User: The target is a bacterial HNH endonuclease.

Target sequence: MVTSEQNIRWTVSDRYGNLIYLTRERWLHITDESNHPEMSDYEEYLRTTLRKGKRRQEPLNPRKYRYYHLFGDLPHVVNHIVAIVLFGFNIGRNGETVPNNFVATAFFKHIRLKG

Starting minibinder sequence: NNSSGHVSPSEAIRLIKELISFLIEKLRQWRAGRISAHTAILEGNRLYEEVSSRLGKERAKFVEIVDNGFESMFDDFEAKEFIKFLEGLLRKLN

Here is the predicted structure of the unmutated complex.
């Protein structure tokens, strides 16, 4: 059974066919003044990062994948949005595994484009 | 062996320890409400880029992994455990 307690703002498909969702709670966490308030106006850029971005698995936490996307118009001398997605699964009613992939956080980052 | 190449192994260890100590301090400041995660990440990334540029391939990969882990740990629960992990790394480098 899929839990219905979380308010899902949206779900997107990444370039690999995975469904990834963002909850209201996670968006409030990301945009909180103590975390990444600068992301408040960049929710659509976050969706783009998930839909089009390359991803790399985090060695220190294999369930986490970081998605990256270059943008030309970000503030504060940064050039990428990075989204951290936790990949997992739930057990469905019939004992089947059901994917459960959600945005944990997102932030701006400067990544050098060439050496 | 002057300023244009990778640093010596002992200087590399010193730079890595400096980076790790800096990241621990940023995590503690964030947990105390003194800086935002946004600020912590920007400051951590500046030092990470400076340190990484002076390291050979294997050590640069190591500090990249540490920096990426740092960026993804701005969650109260995981930050405490990540600080312990970083402190353990400092002890192993002594």
């Amino acid at each position: 059974m899929v839990t219905s307690e979380q308010n899902i703002r949206w779900t997107v498909s990444d370039r690999y066919g995975n469904l990834i969702y963002l909850t209201r709670e996670r968006w409030l966490h990301i945009t909180d003044e103590s975390n990444h308030p600068e992301m408040s106006d960049y929710e659509e850029y976050l969706r783009t990062t998930l839909r089009k971005g390359k991803r790399r698995q985090e060695p220190l936490n294999p369930r986490k994948y970081r998605y990256y996307h270059l943008f030309g118009d970000l503030p504060h001398v940064v050039n990428h949005i990075v989204a951290i997605v936790l990949f997992g699964f739930n057990i469905g009613r019939n004992g089947e595994t059901v994917p459960n992939n959600f945005v944990a956080t997102a932030f701006f980052k400067h990544i050098r484009l060439k050496g | 062996n002057n300023s244009s190449g990778h640093v010596s192994p002992s200087e590399a260890i010193r730079l890595i320890k400096e980076l790790i100590s800096f990241l621990i301090e940023k995590l503690r400041q964030w947990r105390a409400g003194r800086i935002s995660a946004h600020t912590a990440i920007l400051e951590g990334n500046r030092l990470y880029e400076e340190v990484s540029s002076r390291l050979g391939k294997e050590r640069a990969k190591f500090v990249e992994i540490v920096d990426n882990g740092f960026e993804s740990m701005f969650d109260d629960f995981e930050a405490k455990e990540f600080i312990k992990f970083l402190e353990g790394l400092l002890r192993k480098l002594n």

All structures and outcomes discussed here come from computation, not from laboratory measurement.

What does the binder substitution I41->V do?

Reply: I41, in the binder's second helix, rests against the target's F107. With valine there, the binder is predicted to bind more tightly, and this variant becomes the template for further substitutions. V41 only grazes the target's H36, F107 and F108, so no added contact explains the gain. A shorter side chain may let the surrounding interface settle more comfortably.

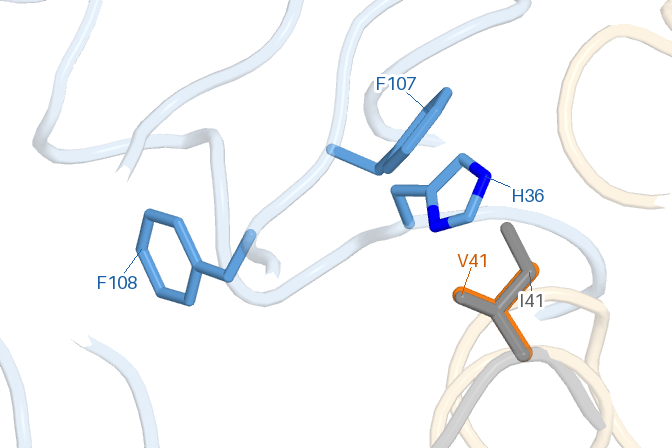
Binder substitution I41->V beside target H36, F107 and F108, with the old side chain in gray, the new one in orange and target residues in blue. These views use one predicted model apiece and draw its polar contacts as dashes; the description keeps to bonds found in a majority of the models.

User: What about N68->H in the third helix?

Reply: N68 lies against the target's R66 and hydrogen-bonds to it through its own backbone. The variant is far less likely to bind, by the model, and the template stays. No reliable complex emerges to inspect, but a rigid ring may be too bulky beside that arginine.

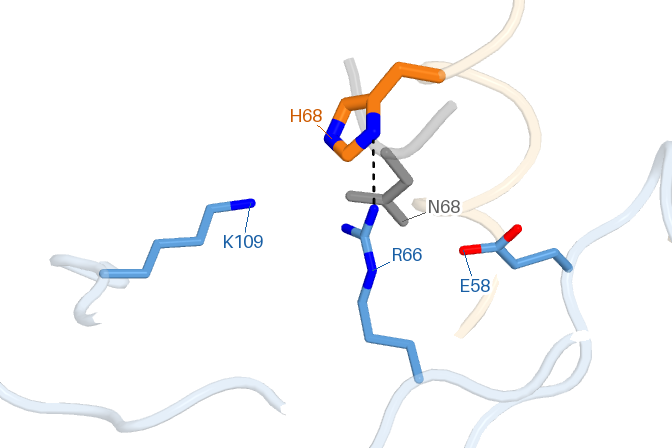
Binder substitution N68->H with target E58, R66 and K109.

User: How does E78->L fare?

Reply: E78, in the fourth helix, forms a salt bridge with the target's K64. The model makes binding much less likely, so glutamate is retained. The binder's placement becomes uncertain, plausibly because leucine offers the lysine no opposite charge.

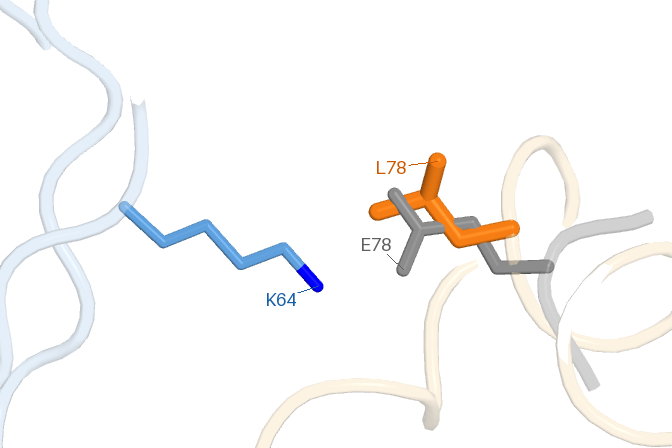
Binder substitution E78->L with target K64.

User: And N68->E together with F85->L?

Reply: N68 has its packing and backbone hydrogen bond with the target's R66, while F85, in the fourth helix, leans on the target's L60. This pair is much less likely to bind, by the model, and neither is kept. There is no dependable bound structure, and this variant alone cannot separate the effect of a longer, charged residue from that of a smaller hydrophobic one.

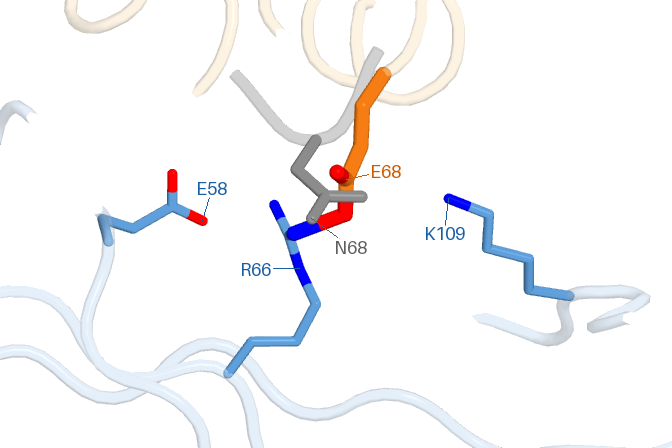
Binder substitution N68->E with target E58, R66 and K109.

User: What happens with W30->L?

Reply: W30, in the first helix, hydrogen-bonds to the backbone of the target's S34. The predicted chance of binding falls sharply, leaving the template unchanged. The model cannot place this variant with confidence. Leucine lacks both the broad indole ring and its NH donor, and either loss could matter.

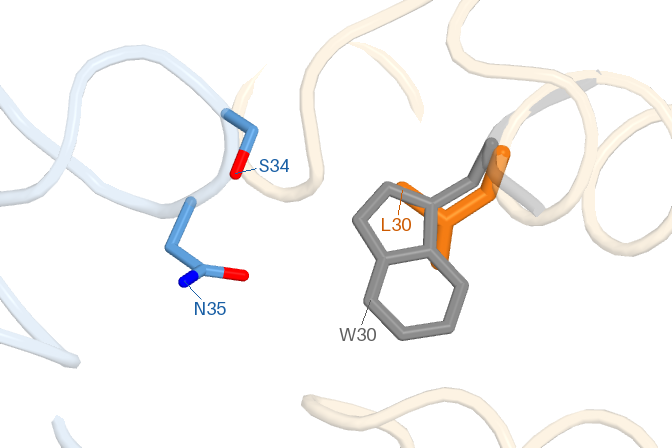
Binder substitution W30->L, laid onto the earlier design's pose, with target S34 and N35.

User: What does F74->H do?

Reply: F74 sits in a binder loop, its backbone hydrogen-bonded to the target's H29. By the model, the variant is far less likely to bind, so phenylalanine stays. No clear binding arrangement is found. Histidine could make the same backbone bond, so that contact does not explain the loss; the site may prefer a nonpolar ring.

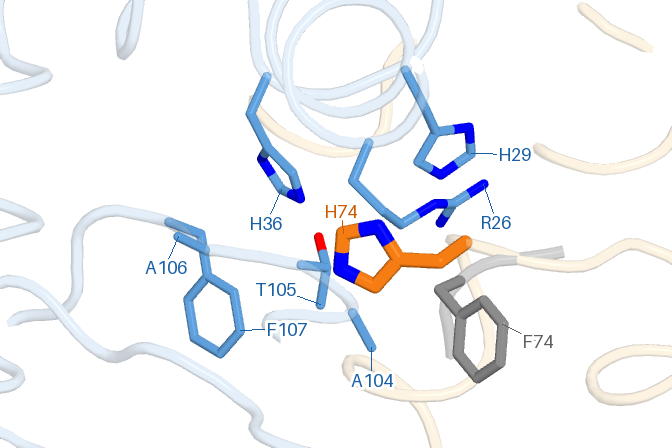
Binder substitution F74->H, laid onto the earlier design's pose, with target R26, H29, H36, A104, T105, A106 and F107.

User: How about E71->N?

Reply: E71, in the third helix, makes salt bridges with the target's R66 and K109 and lies against its F107 and K109. Binding becomes much less likely in the model, and the substitution is dropped. The complex is too uncertain to read. Asparagine is shorter and neutral, so it probably cannot link those basic side chains as glutamate does.

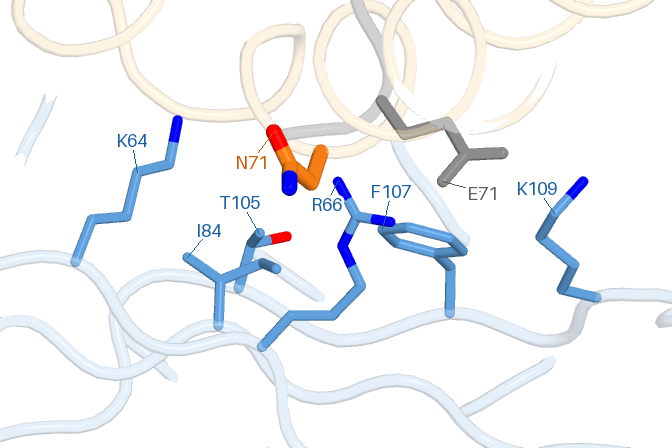
Binder substitution E71->N with target K64, R66, I84, T105, F107 and K109.

User: What comes of combining S36->R and E49->I?

Reply: The binder's loop residue S36 touches the target's S34, and E49, in the second helix, forms a salt bridge with the target's R112. Tighter binding is predicted, so both substitutions join V41 in the template.

R36 forms a salt bridge with the target's E33, hydrogen-bonds to that residue's backbone and lies along target E33 and S34. I49 has no lasting target contact. Elsewhere, binder D75 gains a salt bridge with target R26, while binder K61 comes near the similarly charged target R56. Arginine's reach and charge seem well suited to the acidic loop residue, but neither substitution is tested alone, so the credit cannot be assigned.

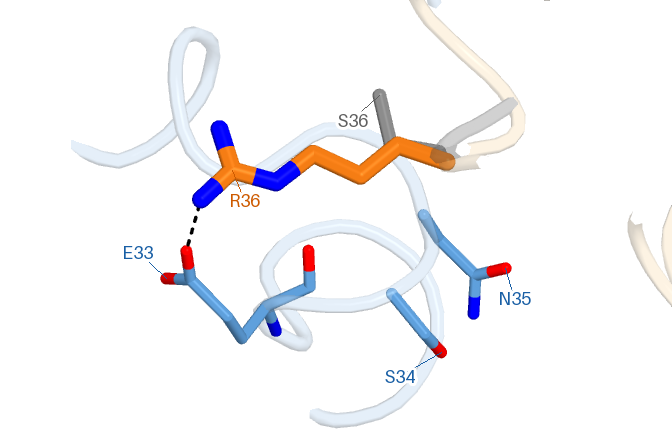
Binder substitution S36->R with target E33, S34 and N35.

User: What about A37->M, next door?

Reply: A37, in the second helix, shares a backbone-to-backbone hydrogen bond with the target's S34 and nestles against its N35 and H36. The variant is predicted to bind much more weakly and is set aside.

M37 keeps those contacts, and binder F74 gains packing against target K64, L86 and A104. However, the binder loses the hydrogen bonds from R36 to the target's E33 backbone and from N68 to the target's K109, along with D75's salt bridge to target R26. The larger side chain may shift the binder enough to break polar contacts some distance away.

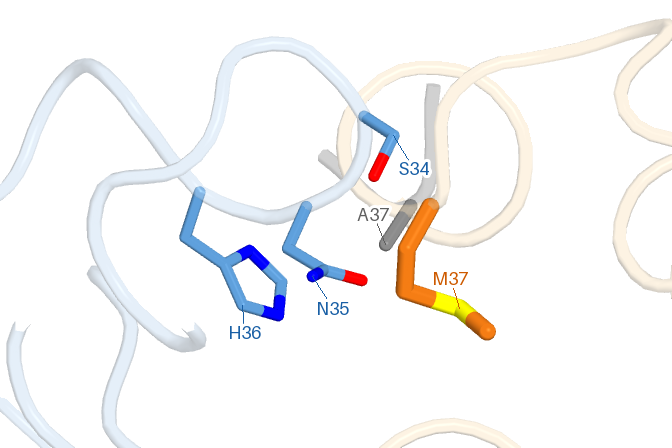
Binder substitution A37->M with target S34, N35 and H36.

User: And A37->E with F74->Y?

Reply: A37 bonds to the target's S34 backbone and touches its N35 and H36, while F74's backbone bonds to target H29. The model rates this combination far less likely to bind, so the template stands. It yields no trustworthy complex. Both substitutions add bulk and polarity, and either could be responsible.

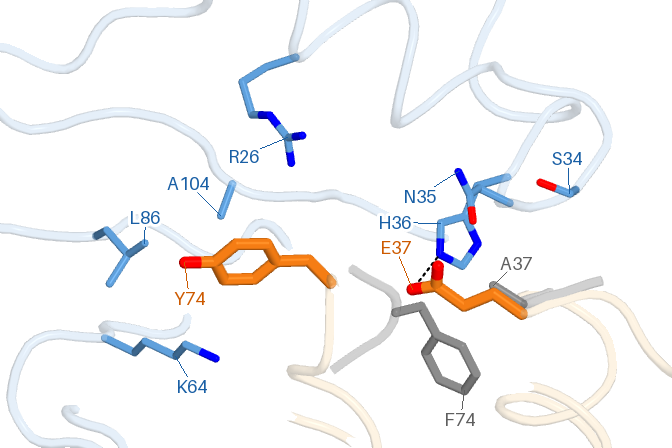
Binder substitutions A37->E and F74->Y with target R26, S34, N35, H36, K64, L86 and A104.

User: How does I65->M do alongside E78->R?

Reply: I65, in the third helix, sits against the target's P59 and L60, and E78 pairs with the target's K64. Binding is predicted to be much less likely, and neither change is carried forward. The model settles on no convincing placement. Arginine would put a positive charge near the lysine, though methionine may also fit poorly.

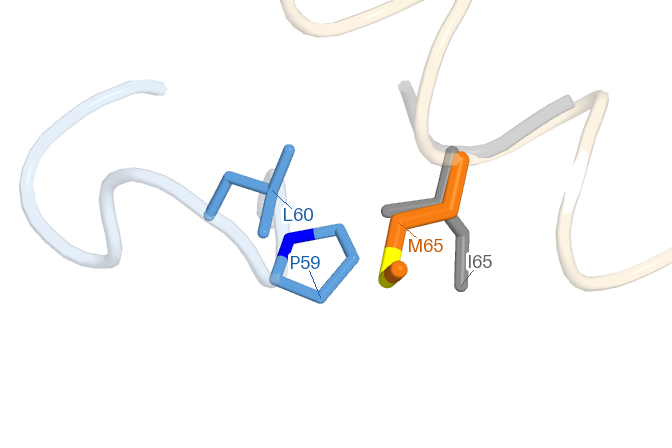
Binder substitution I65->M with target P59 and L60.

User: What does N68->E do by itself?

Reply: In the current template, N68 hydrogen-bonds to the target's K109, besides its packing and backbone bond with target R66. Much weaker binding is predicted, so asparagine remains. E68 preserves the R66 contacts and adds a salt bridge with target R56, but loses the bond to K109. As with histidine, the larger side chain may not fit a site suited to a compact amide, even with a favorable charge.

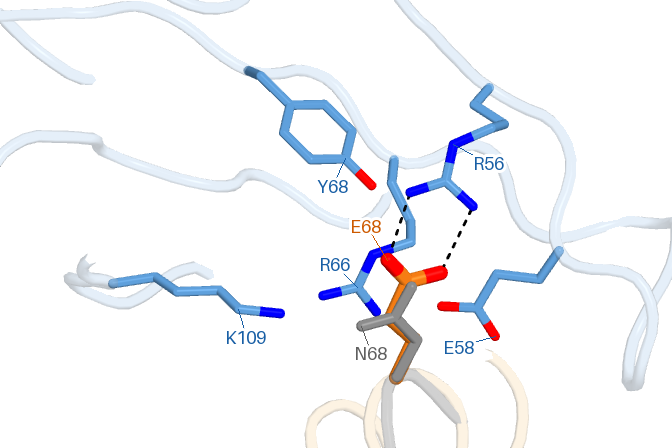
Binder substitution N68->E with target R56, E58, R66, Y68 and K109.

User: What about K61->W with I65->F?

Reply: Both are in the binder's third helix, K61 near the target's positively charged R56 and I65 against its P59 and L60. This variant is far less likely to bind, by the model, and is not adopted. Its bound position is unresolved. Any relief from charge repulsion may be outweighed by the bulk of the aromatic rings, though their effects cannot be separated.

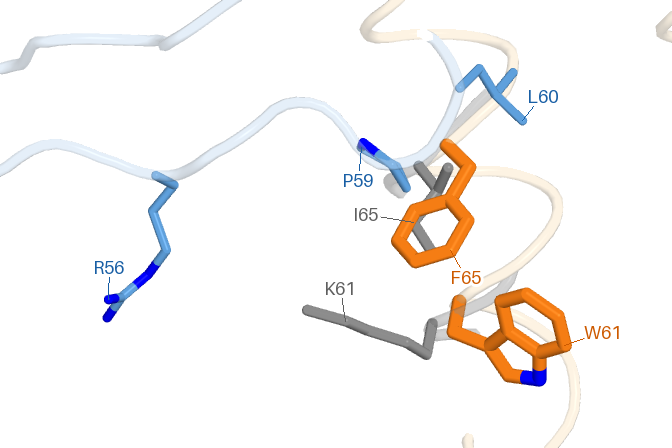
Binder substitutions I65->F and K61->W with target R56, P59 and L60.

User: How do W30->H and S72->E fare together?

Reply: W30 hydrogen-bonds to the target's N35 and to the backbone of its S34. S72, in the third helix, bonds to target K64 through both backbone and side chain, and touches target I84. The modelled likelihood of binding drops steeply, so both original residues stay. No credible complex is obtained. Histidine may lack tryptophan's reach, or glutamate may crowd the space that serine occupies.

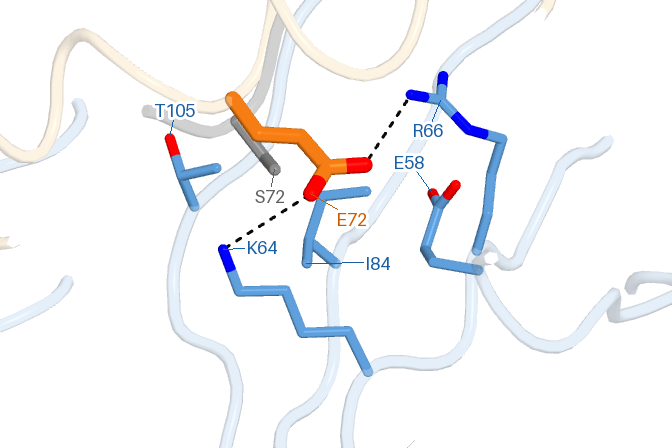
Binder substitution S72->E with target E58, K64, R66, I84 and T105.

User: And W30->D alone?

Reply: This again replaces the residue that bonds to the target's S34 backbone and N35. With aspartate, the model finds binding far less likely, and the template holds. The variant's contacts cannot be read reliably. Like leucine, aspartate is smaller and lacks the indole NH, which suggests that this site needs a large side chain able to donate a hydrogen bond.

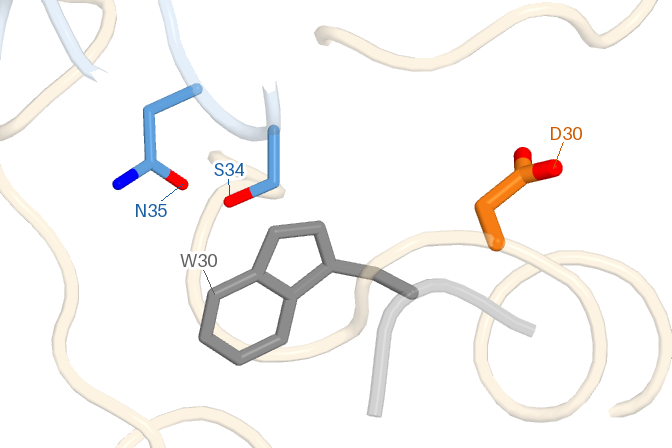
Binder substitution W30->D, laid onto the earlier design's pose, with target S34 and N35.

User: What is the effect of E78->P?

Reply: E78 supplies the salt bridge to the target's K64. The proline variant is much less likely to bind, according to the model, and is discarded. It has no well-defined position on the target. Proline may distort the helix, but the loss of negative charge is what it shares with the leucine and arginine variants.

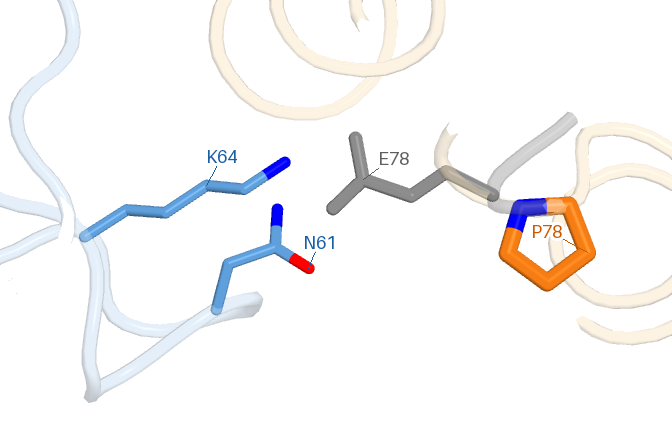
Binder substitution E78->P with target N61 and K64.

User: What happens with I49->Y?

Reply: I49 makes no persistent contact with the target. The variant is predicted to bind more tightly and becomes the template. Y49 lies against the target's H110 and R112 and hydrogen-bonds to the R112 backbone. Along the same binder helix, V41 now meets target F107, and N45 bonds to the backbone of target H110. Tyrosine's ring and hydroxyl probably reach a loop that isoleucine could not, steadying the helix against it.

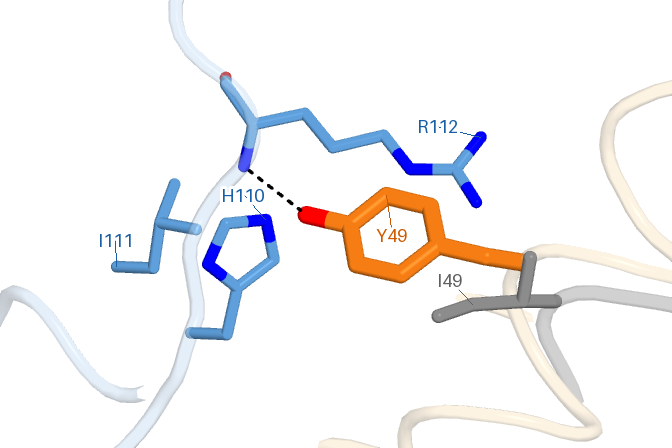
Binder substitution I49->Y with target H110, I111 and R112.

User: How about I65->L?

Reply: I65 rests on the target's P59 and L60. Predicted binding is much weaker, so isoleucine is kept. L65 touches the same residues, while the hydrogen bond to the target's H110 backbone passes from binder N45 to Y49. These contacts hardly explain so large a loss. Isoleucine's particular branched shape may matter, which would also fit the paired variants carrying methionine or phenylalanine.

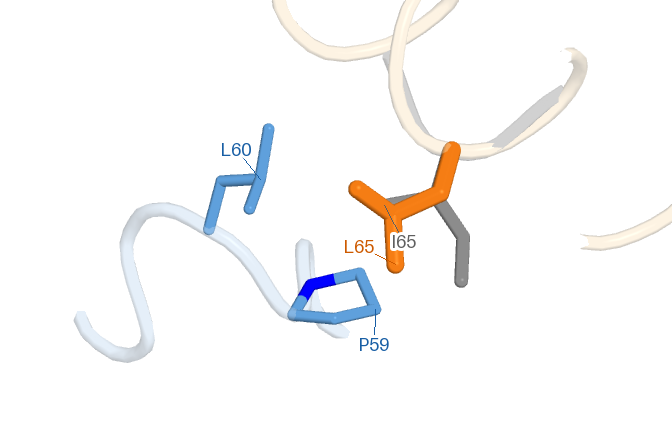
Binder substitution I65->L with target P59 and L60.

User: What does N68->R do?

Reply: N68 has packing and a backbone bond with the target's R66, plus the hydrogen bond to target K109. Arginine is expected to make the binder bind far more weakly, and the template is unchanged. R68 keeps the R66 contacts and gains a salt bridge with target E58, but brings positive charge close to R66. The K109 bond disappears, as does the one from binder N45 to target H110. Repulsion may contribute, yet histidine, glutamate and arginine all fare badly, which points to size and hydrogen-bond geometry more than charge.

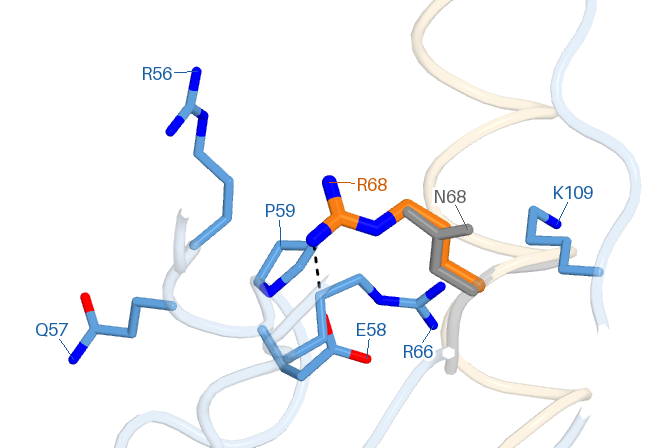
Binder substitution N68->R with target R56, Q57, E58, P59, R66 and K109.

User: Which design is best overall?

Reply: It is the template carrying S36->R, I41->V and E49->Y, the last reached by way of isoleucine. It is predicted to bind far more tightly than the starting design, and its interface is modelled with confidence.

Final sequence: NNSSGHVSPSEAIRLIKELISFLIEKLRQWRAGRIRAHTAVLEGNRLYYEVSSRLGKERAKFVEIVDNGFESMFDDFEAKEFIKFLEGLLRKLN

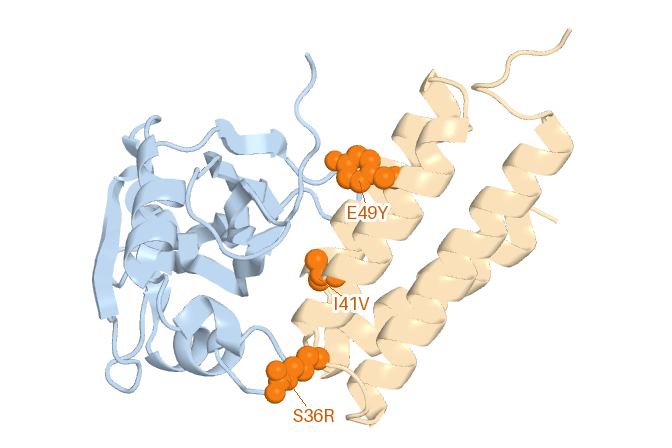
The whole final complex, with the target in pale blue, the binder in pale orange and the side chains that differ from the start as orange spheres.

User: What does this target want from a binder?

Reply: The predictions favor acidic side chains facing the target's basic residues. The clearest cases are binder E71, against target R66 and K109, and binder E78, against target K64. Binder E64, D67 and D75 add salt bridges to target R56, K109 and R26 respectively, though no variant tests them.

Along the target's loop from E33 to H36, the model prefers tryptophan at binder position 30 and a small alanine at 37. Arginine at 36 appears to suit target E33, although it arrives with another substitution. Near target F107 and the loop from H110 to R112, the preference is for valine at binder position 41 and tyrosine at 49.

The target's P59 and L60 call for hydrophobic cover, with isoleucine favored at binder position 65 and binder F82 and F85 also resting on L60. The predictions further support a compact asparagine at 68, phenylalanine at 74 and, less certainly, serine at 72.

They argue against removing the charges at binder positions 71 and 78, shrinking 30, enlarging 37 or 68, making 74 polar, or reshaping 65. A new salt bridge or extra packing is no guarantee of tighter predicted binding when it comes at the cost of existing hydrogen bonds.